Designing a minibinder against FabZ

A methionine on a helix sits in the middle of this binding site, its flexible, oily side chain lying between a set of loops and the edge of a beta sheet. It belongs to the target, the 3-hydroxyacyl-[acyl-carrier-protein] dehydratase FabZ from Gammaproteobacteria, an enzyme of fatty acid synthesis. All structures and outcomes described here were predicted by a model, and none was measured.

Target sequence: MIEHTEILPILPQRYPFLLVDRVLEVVPGEYCVAVKNITANEPQFTGHFPGNPIFPGMMLLEAMAQTAGVLAVKTRSEGLRERTAAVFVGVDNVRFRRPAIPGDQIIMRAELVTTKRNIWKFRCEAKIDGVLAAEAEILLTEKNL

Starting minibinder, 63 residues: SEKLELLDPFRYAEDVYIFIFRDDKGRIITVLYDKYLKRLIIMVVKREGGDYVANVRIIYLNN

Modelled complex:
Amino acid sequence: MIEHTEILPILPQRYPFLLVDRVLEVVPGEYCVAVKNITANEPQFTGHFPGNPIFPGMMLLEAMAQTAGVLAVKTRSEGLRERTAAVFVGVDNVRFRRPAIPGDQIIMRAELVTTKRNIWKFRCEAKIDGVLAAEAEILLTEKNL
Amino acid sequence: SEKLELLDPFRYAEDVYIFIFRDDKGRIITVLYDKYLKRLIIMVVKREGGDYVANVRIIYLNN
Repeated sequence: MIEHTEILPILPQRYPFLLVDRVLEVVPGEYCVAVKNITANEPQFTGHFPGNPIFPGMMLLEAMAQTAGVLAVKTRSEGLRERTAAVFVGVDNVRFRRPAIPGDQIIMRAELVTTKRNIWKFRCEAKIDGVLAAEAEILLTEKNL
Repeated sequence: SEKLELLDPFRYAEDVYIFIFRDDKGRIITVLYDKYLKRLIIMVVKREGGDYVANVRIIYLNN
């Protein structure tokens, strides 16, 4: 388990766009399981949508990509290098199956499919109460910031 | 030649903006501008078979 403060040196994103609250399990080279808790007072709900808060699909996709980013960093035994991050460069087969709302806990799972040079491909999914809410194939690259 | 209707622009954070559009075919288009990482993420969502399917494009900016 990786507590939130231990995620800060792993991912480049910061409040409020750092969307991984906690890592439940990471198996380098295989998979990472992480958590995003959705609360009523998050800034995106001022506009998405007034009177009807729904966690944006794009942010759910970003949360899965950040989970894959944790896996990428943990799989690379060098750890965090000078201003290097795993960043989002492609997405395929994106499907949203149910809305995520305040009070939901999203469990994200990123599974490493393949890596070639600096390109990483993951199969990612997000579940709420054990039910699939979203899925995507995500491509990350290692990039100096 | 598609017509876009802006639904609700908002500033998510100091360096992150989100714009939501609906086109004349009823698709929802979300554009996320991330000033920190200097990128745009463009997601087009449409309904297929009871689910929502999305196409996503990511553009990194050099300015």

That methionine, target M58, was surrounded by binder residues T30, L32, I41 and M43. To one side, the binder's first strand lay against target P16, F17 and the stretch from P43 to H48. To the other, its fifth strand formed backbone hydrogen bonds with target V94 and F96. Each trial mutated the best binder so far, called the parent sequence, and was compared with it.

Trial 1 made F10W in the first strand, and predicted affinity stayed about the same. The phenylalanine had rested against target Q44, G47 and H48. The larger tryptophan could not be placed reliably, so whether it used the same surface was unclear. The parent sequence was kept.

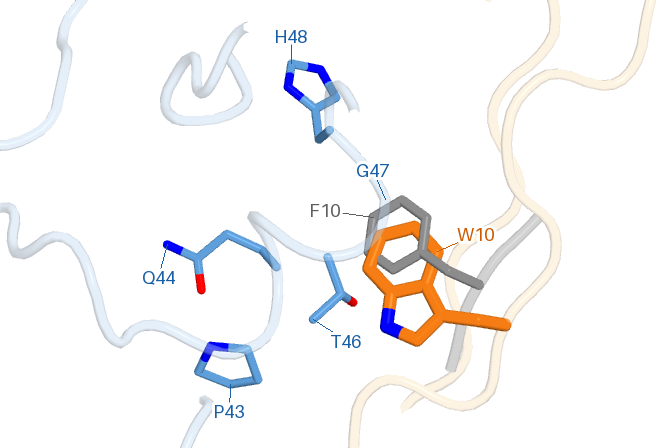
F10W beside target P43, Q44, T46, G47 and H48, with the old side chain gray, the new one orange and target residues blue. In every panel, a dashed line is a polar contact in that particular model; the text counts only contacts that most of the models share.

Trial 2 combined I41V and D51Q, a pair predicted to be harmless but no improvement. Binder I41 had touched target M58, while D51 formed salt bridges with target R95 and R97. Valine is smaller and glutamine has no charge, but without a dependable structure it was unclear why these changes cost so little.

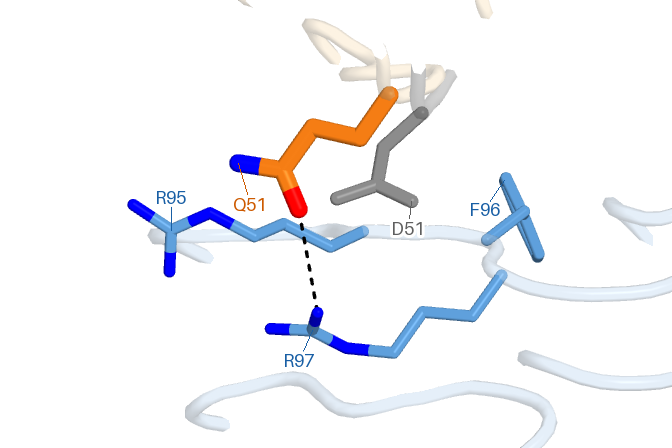
D51Q with target R95, F96 and R97.

In trial 3, V31I in the third strand left the modelled interaction essentially unchanged. Both valine and isoleucine only grazed target M58, so the extra carbon apparently found nothing useful to cover. V31 stayed.

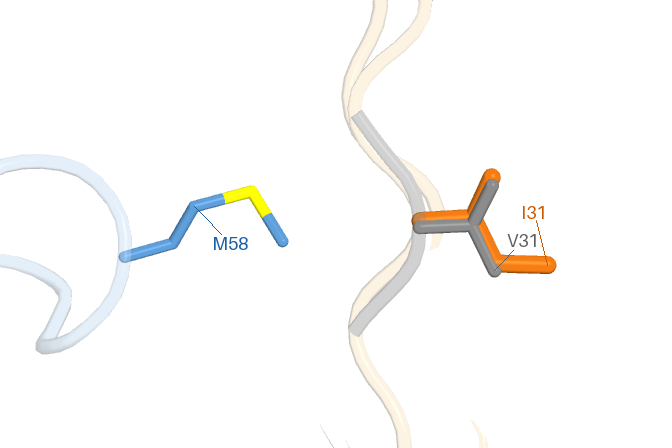
V31I with target M58.

Trial 4 brought F10N, A13F and A54V together, and the variant was predicted to bind more weakly. It removed the ring lying on target Q44, G47 and H48, and enlarged the alanines facing target P16 and V94. Lost packing or crowding could each have contributed, but the new arrangement was too uncertain to tell.

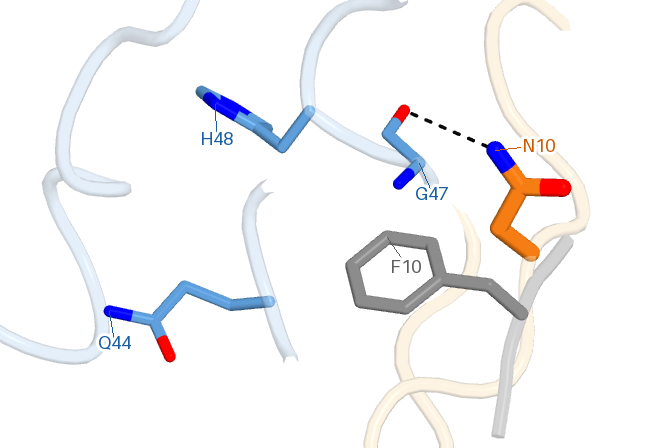
F10N with target Q44, G47 and H48.

Trial 5, I58Q in the fifth strand, lowered predicted affinity. The isoleucine had nestled against target F88 and V89. No trustworthy placement emerged for glutamine, but a polar amide is plausibly a poor substitute on such a hydrophobic patch, since it gives up water at a cost.

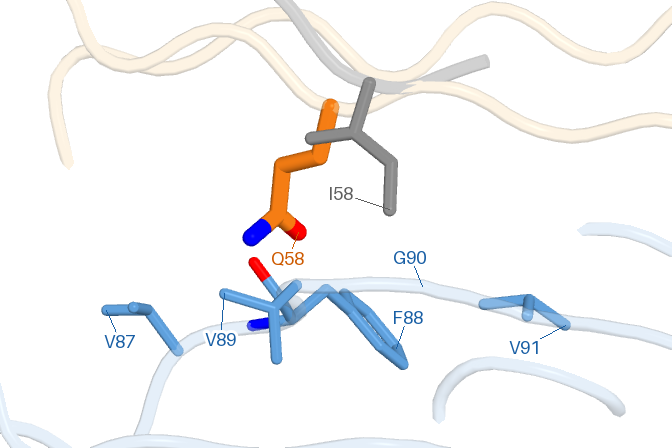
I58Q with the target strand from V87 to V91.

With Y52E in trial 6, predicted binding held roughly level. This fifth-strand position kept its backbone hydrogen bond to target F96, and the glutamate also leaned against that residue. A bond between backbones does not require a particular side chain, which may explain the tolerance. The parent sequence retained Y52.

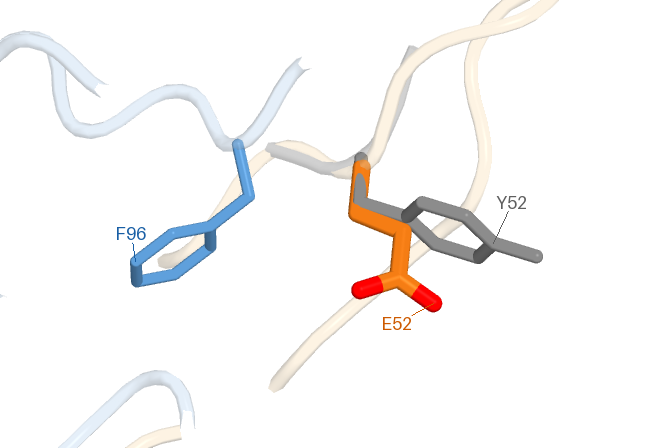
Y52E with target F96.

Trial 7 paired I42R with A54T and was predicted to be harmful. Binder I42 had only brushed target M58, whereas A54 had both touched target V94 and bonded to its backbone. The variant's pose was unresolved. As in trial 4, a branched residue at position 54 may have disturbed the strand pairing, though the new arginine could also have been responsible.

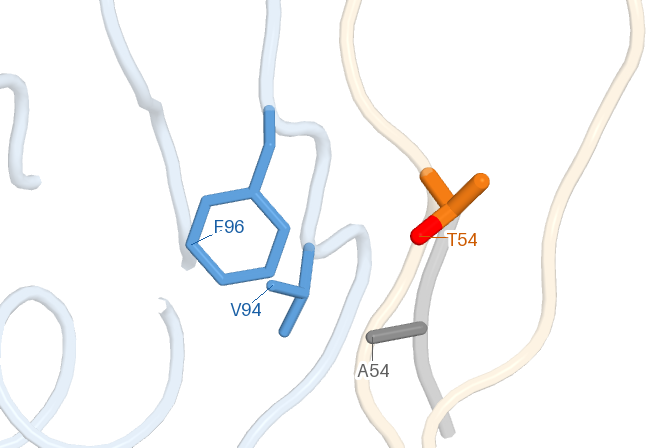
A54T laid onto the earlier design's pose, with target V94 and F96.

Trial 8 introduced D8T and E48D, and the modelled interaction got stronger. Threonine sat against target G47, as aspartate had. In the fourth strand, E48 had hardly reached target R95, but the shorter D48 formed a salt bridge with it, and binder Y52 settled against target F96. Better charge pairing is an attractive explanation, although neither mutation was tested alone. Both entered the parent sequence.

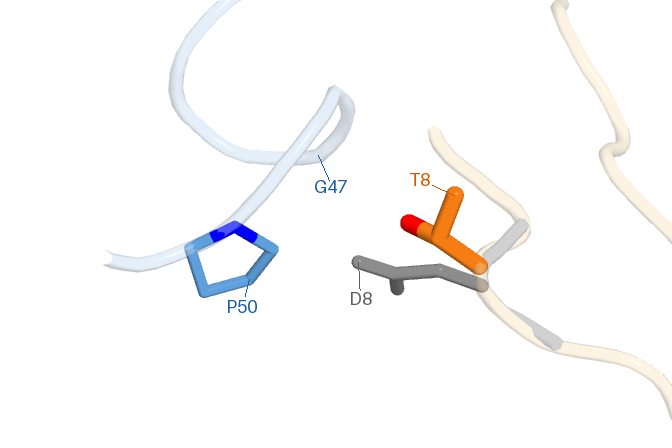
D8T with target G47 and P50.

For Y12F, Y36E and V56T in trial 9, predicted affinity was lower. Binder Y12 had hydrogen-bonded to the backbone of target P16, V56 had touched target V91, and Y36, in a loop, had no consistent partner. Losing the Y12 hydroxyl or putting a polar group beside target V91 might have hurt, but there was no reliable pose to distinguish the possibilities.

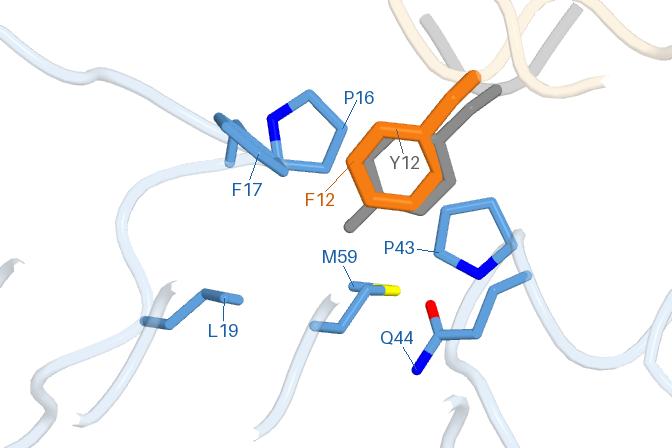
Y12F with target P16, F17, L19, P43, Q44 and M59.

Trial 10 tested F19W in the second strand, which was expected neither to help nor to hurt. Neither ring made lasting contact with the target, consistent with a position outside the interface. The mutation was left behind.

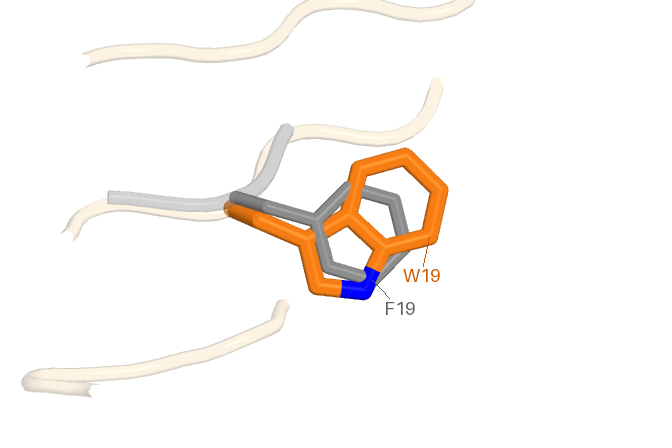
F19W, with no target residue near enough to draw.

F10L and V31L, in trial 11, made little difference to predicted affinity. L10 still touched target Q44 but gave up the phenylalanine's contact with G47, and position 31 lost its marginal touch on target M58. Binder Y52 also stopped resting against target F96. These contacts seemed dispensable in this combination, but the parent sequence stood.

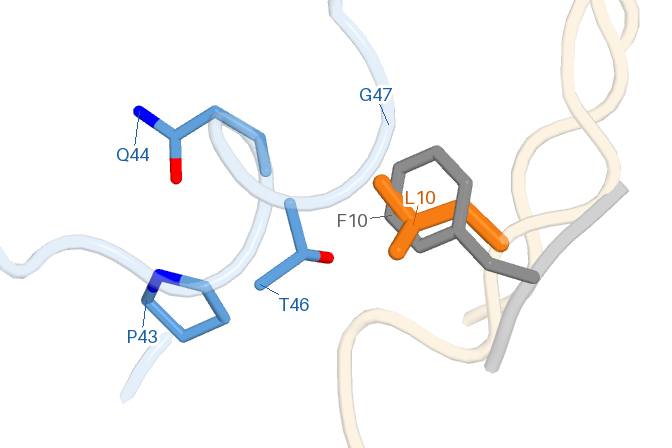
F10L with target P43, Q44, T46 and G47.

Trial 12 made I41S in the fourth strand, and the binder was predicted to bind more tightly. Serine still touched target M58. Elsewhere, binder F10, I18 and I20 gained contact with target H48, M59 and F49, respectively, while binder T30 left target M58 and binder I58 left target G90. A much smaller side chain may have let the sheet settle differently around the methionine, something the modest trim to valine in trial 2 perhaps could not do. S41 was carried forward.

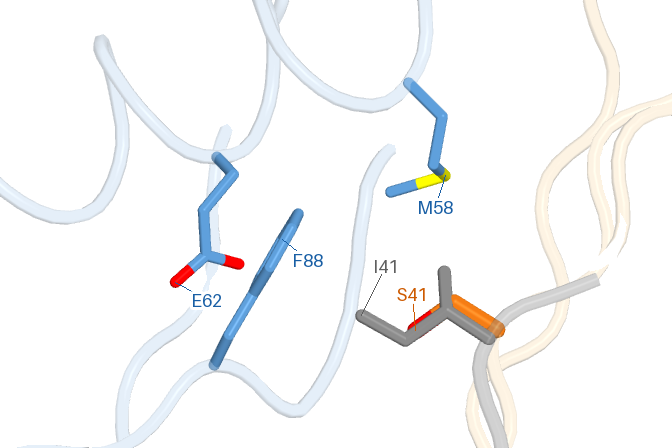
I41S with target M58, E62 and F88.

In trial 13, F10Q and L32M weakened the modelled interaction. Glutamine traded the ring's packing against target Q44, G47 and H48 for a hydrogen bond to target T46. M32 kept leucine's partners, target F17 and M58, and binder I58 and Y60 picked up target G90 and V89. The contacts did not reveal which mutation was costly.

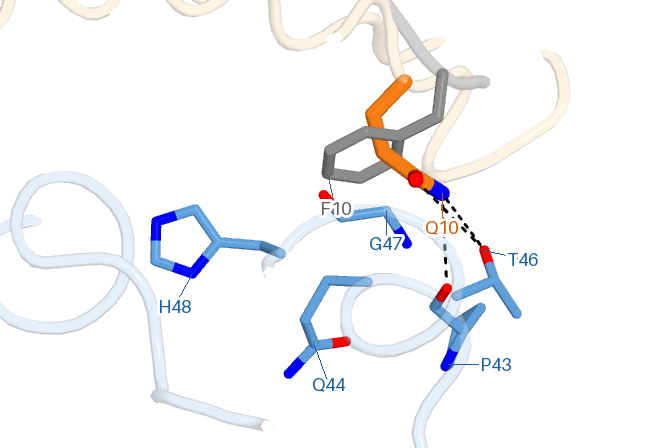
F10Q with target P43, Q44, T46, G47 and H48.

Trial 14 combined A13E, D34E and N63Q, a set expected to hurt. E13 largely lost alanine's contact with target P16, E34 reached further onto target F17, and position 63 remained uninvolved. Binder Y12 switched its hydrogen bond from the backbone of target P16 to target Q44. Long, charged side chains may have fitted poorly at these spots beside a nonpolar loop.

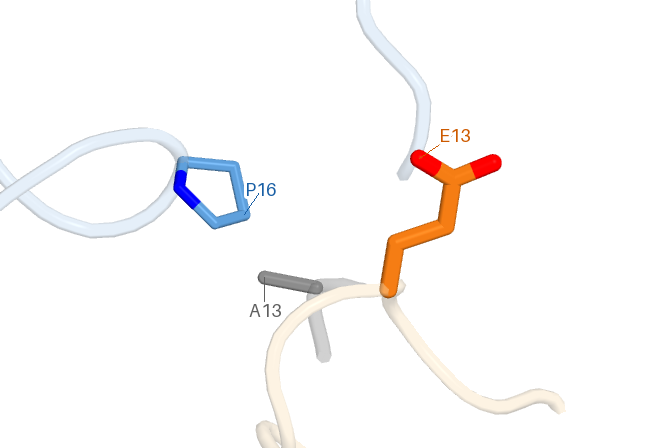
A13E with target P16.

Trial 15 made P9A, F10Q and V16I, and predicted affinity was higher. In place of the ring's broad packing, Q10 touched target Q44 and hydrogen-bonded to target T46 and the backbone of P43. An amide can both donate and accept hydrogen bonds, which suits this polar stretch. I16 kept valine's contact with target F17, position 9 stayed off the interface, and binder I18 lost target M59. The contrast with trial 13 suggested that the mutations accompanying F10Q mattered. All three joined the parent sequence.

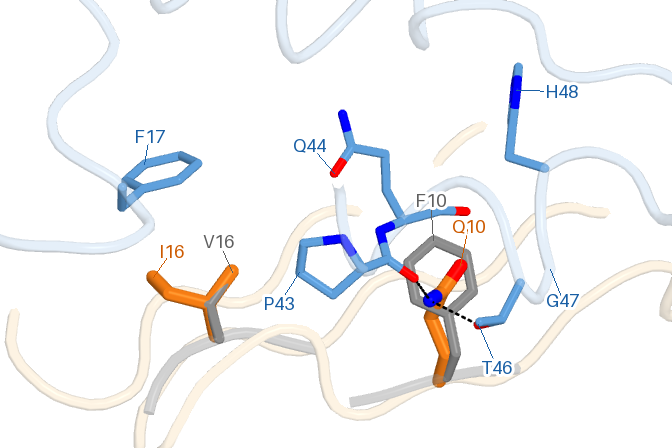
F10Q and V16I with target F17, P43, Q44, T46, G47 and H48.

With L32M and N55P in trial 16, the modelled interaction got far weaker. M32 again touched target F17 and M58, and position 55 had no stable contact before or after. Binder Y52 and V56 came away from target F96 and M58, while binder Y36, M43 and A54 gained target L145, L61 and F96. These shifts hardly explained so large a drop. Proline lacks a backbone NH and may have distorted the fifth strand, though L32M could have shared the blame.

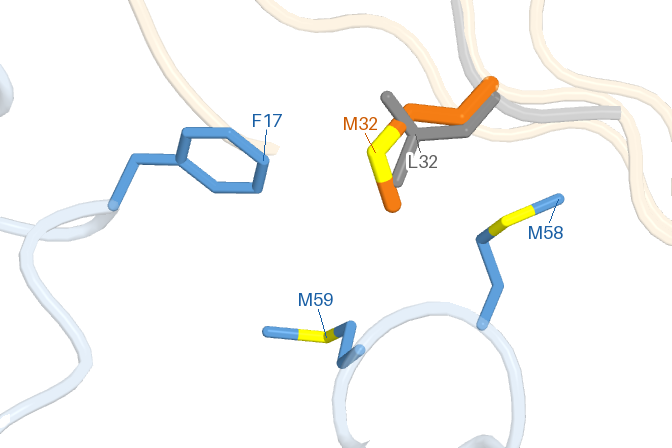
L32M with target F17, M58 and M59.

Trial 17 tried L32H, L37F and D48Q, which together were predicted to be harmful. Histidine kept target M58 but lost F17, and Q48 reduced the salt bridge with target R95 to a hydrogen bond. In a binder loop, F37 lay against target P12 and V87, where leucine had only skimmed target K143 and L145. Binder V53 gained target R95 and binder V56 lost target M58. The new packing apparently did not make up for the losses.

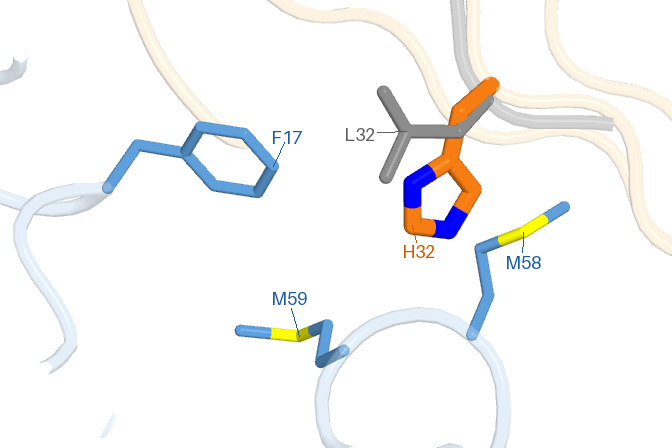
L32H with target F17, M58 and M59.

Trial 18 introduced E2N, I16K and V45A, and the combination was predicted to be helpful. K16 touched target P16 as well as F17, isoleucine's partner, plausibly through the hydrocarbon part of its side chain. Positions 2 and 45 had no persistent target contact in either form. Binder Q10 gained a hydrogen bond to the backbone of target G47, and binder I18 and L32 reached target P56 and M59. Binder Y12 lost its hydrogen bond to target P16 and its contact with F17. No single mutation could be credited, and all three were kept.

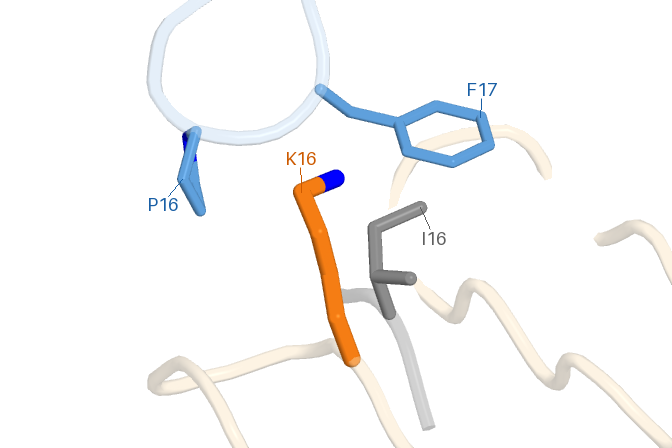
I16K with target P16 and F17.

The design from trial 18 was the best overall and was predicted to bind far more tightly than the starting minibinder. It differed from the start by E2N, D8T, P9A, F10Q, V16K, I41S, V45A and E48D, and its interface was modelled with confidence.

Final sequence: SNKLELLTAQRYAEDKYIFIFRDDKGRIITVLYDKYLKRLSIMVAKRDGGDYVANVRIIYLNN

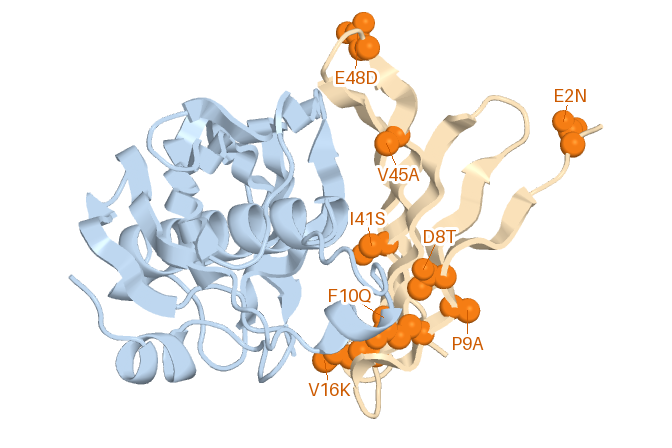
The whole final complex, with the target pale blue, the binder pale orange and side chains that differ from the start as orange spheres.

At the centre of this site, the predictions favored hydrophobic cover for target M58 from binder L32, M43 and V56, with a small serine at position 41. I41S was the only improvement traced to a single mutation. Along target P43 to G47, they favored polar side chains, T8 and Q10, that could bond to the backbone, although both arrived with other changes. Target P16 and F17 were covered by an aromatic Y12, a small A13, a long K16 and leucines at binder positions 32 and 37.

Along the target's sheet, the favored binder paired its backbone through positions 52 and 54, kept alanine at 54, and offered hydrophobic I58 to target F88 and V89, with Y60 bonding to the F88 backbone. Its charges complemented the target's, with binder D48 and D51 at the patch formed by target R95 and R97, and binder R39 opposite target E62.

The predictions argued most directly against polar glutamine at binder position 58. With less certainty, because the mutations came in groups, they also favored avoiding proline within the fifth strand, larger residues at positions 13 and 54, and methionine or histidine in place of L32.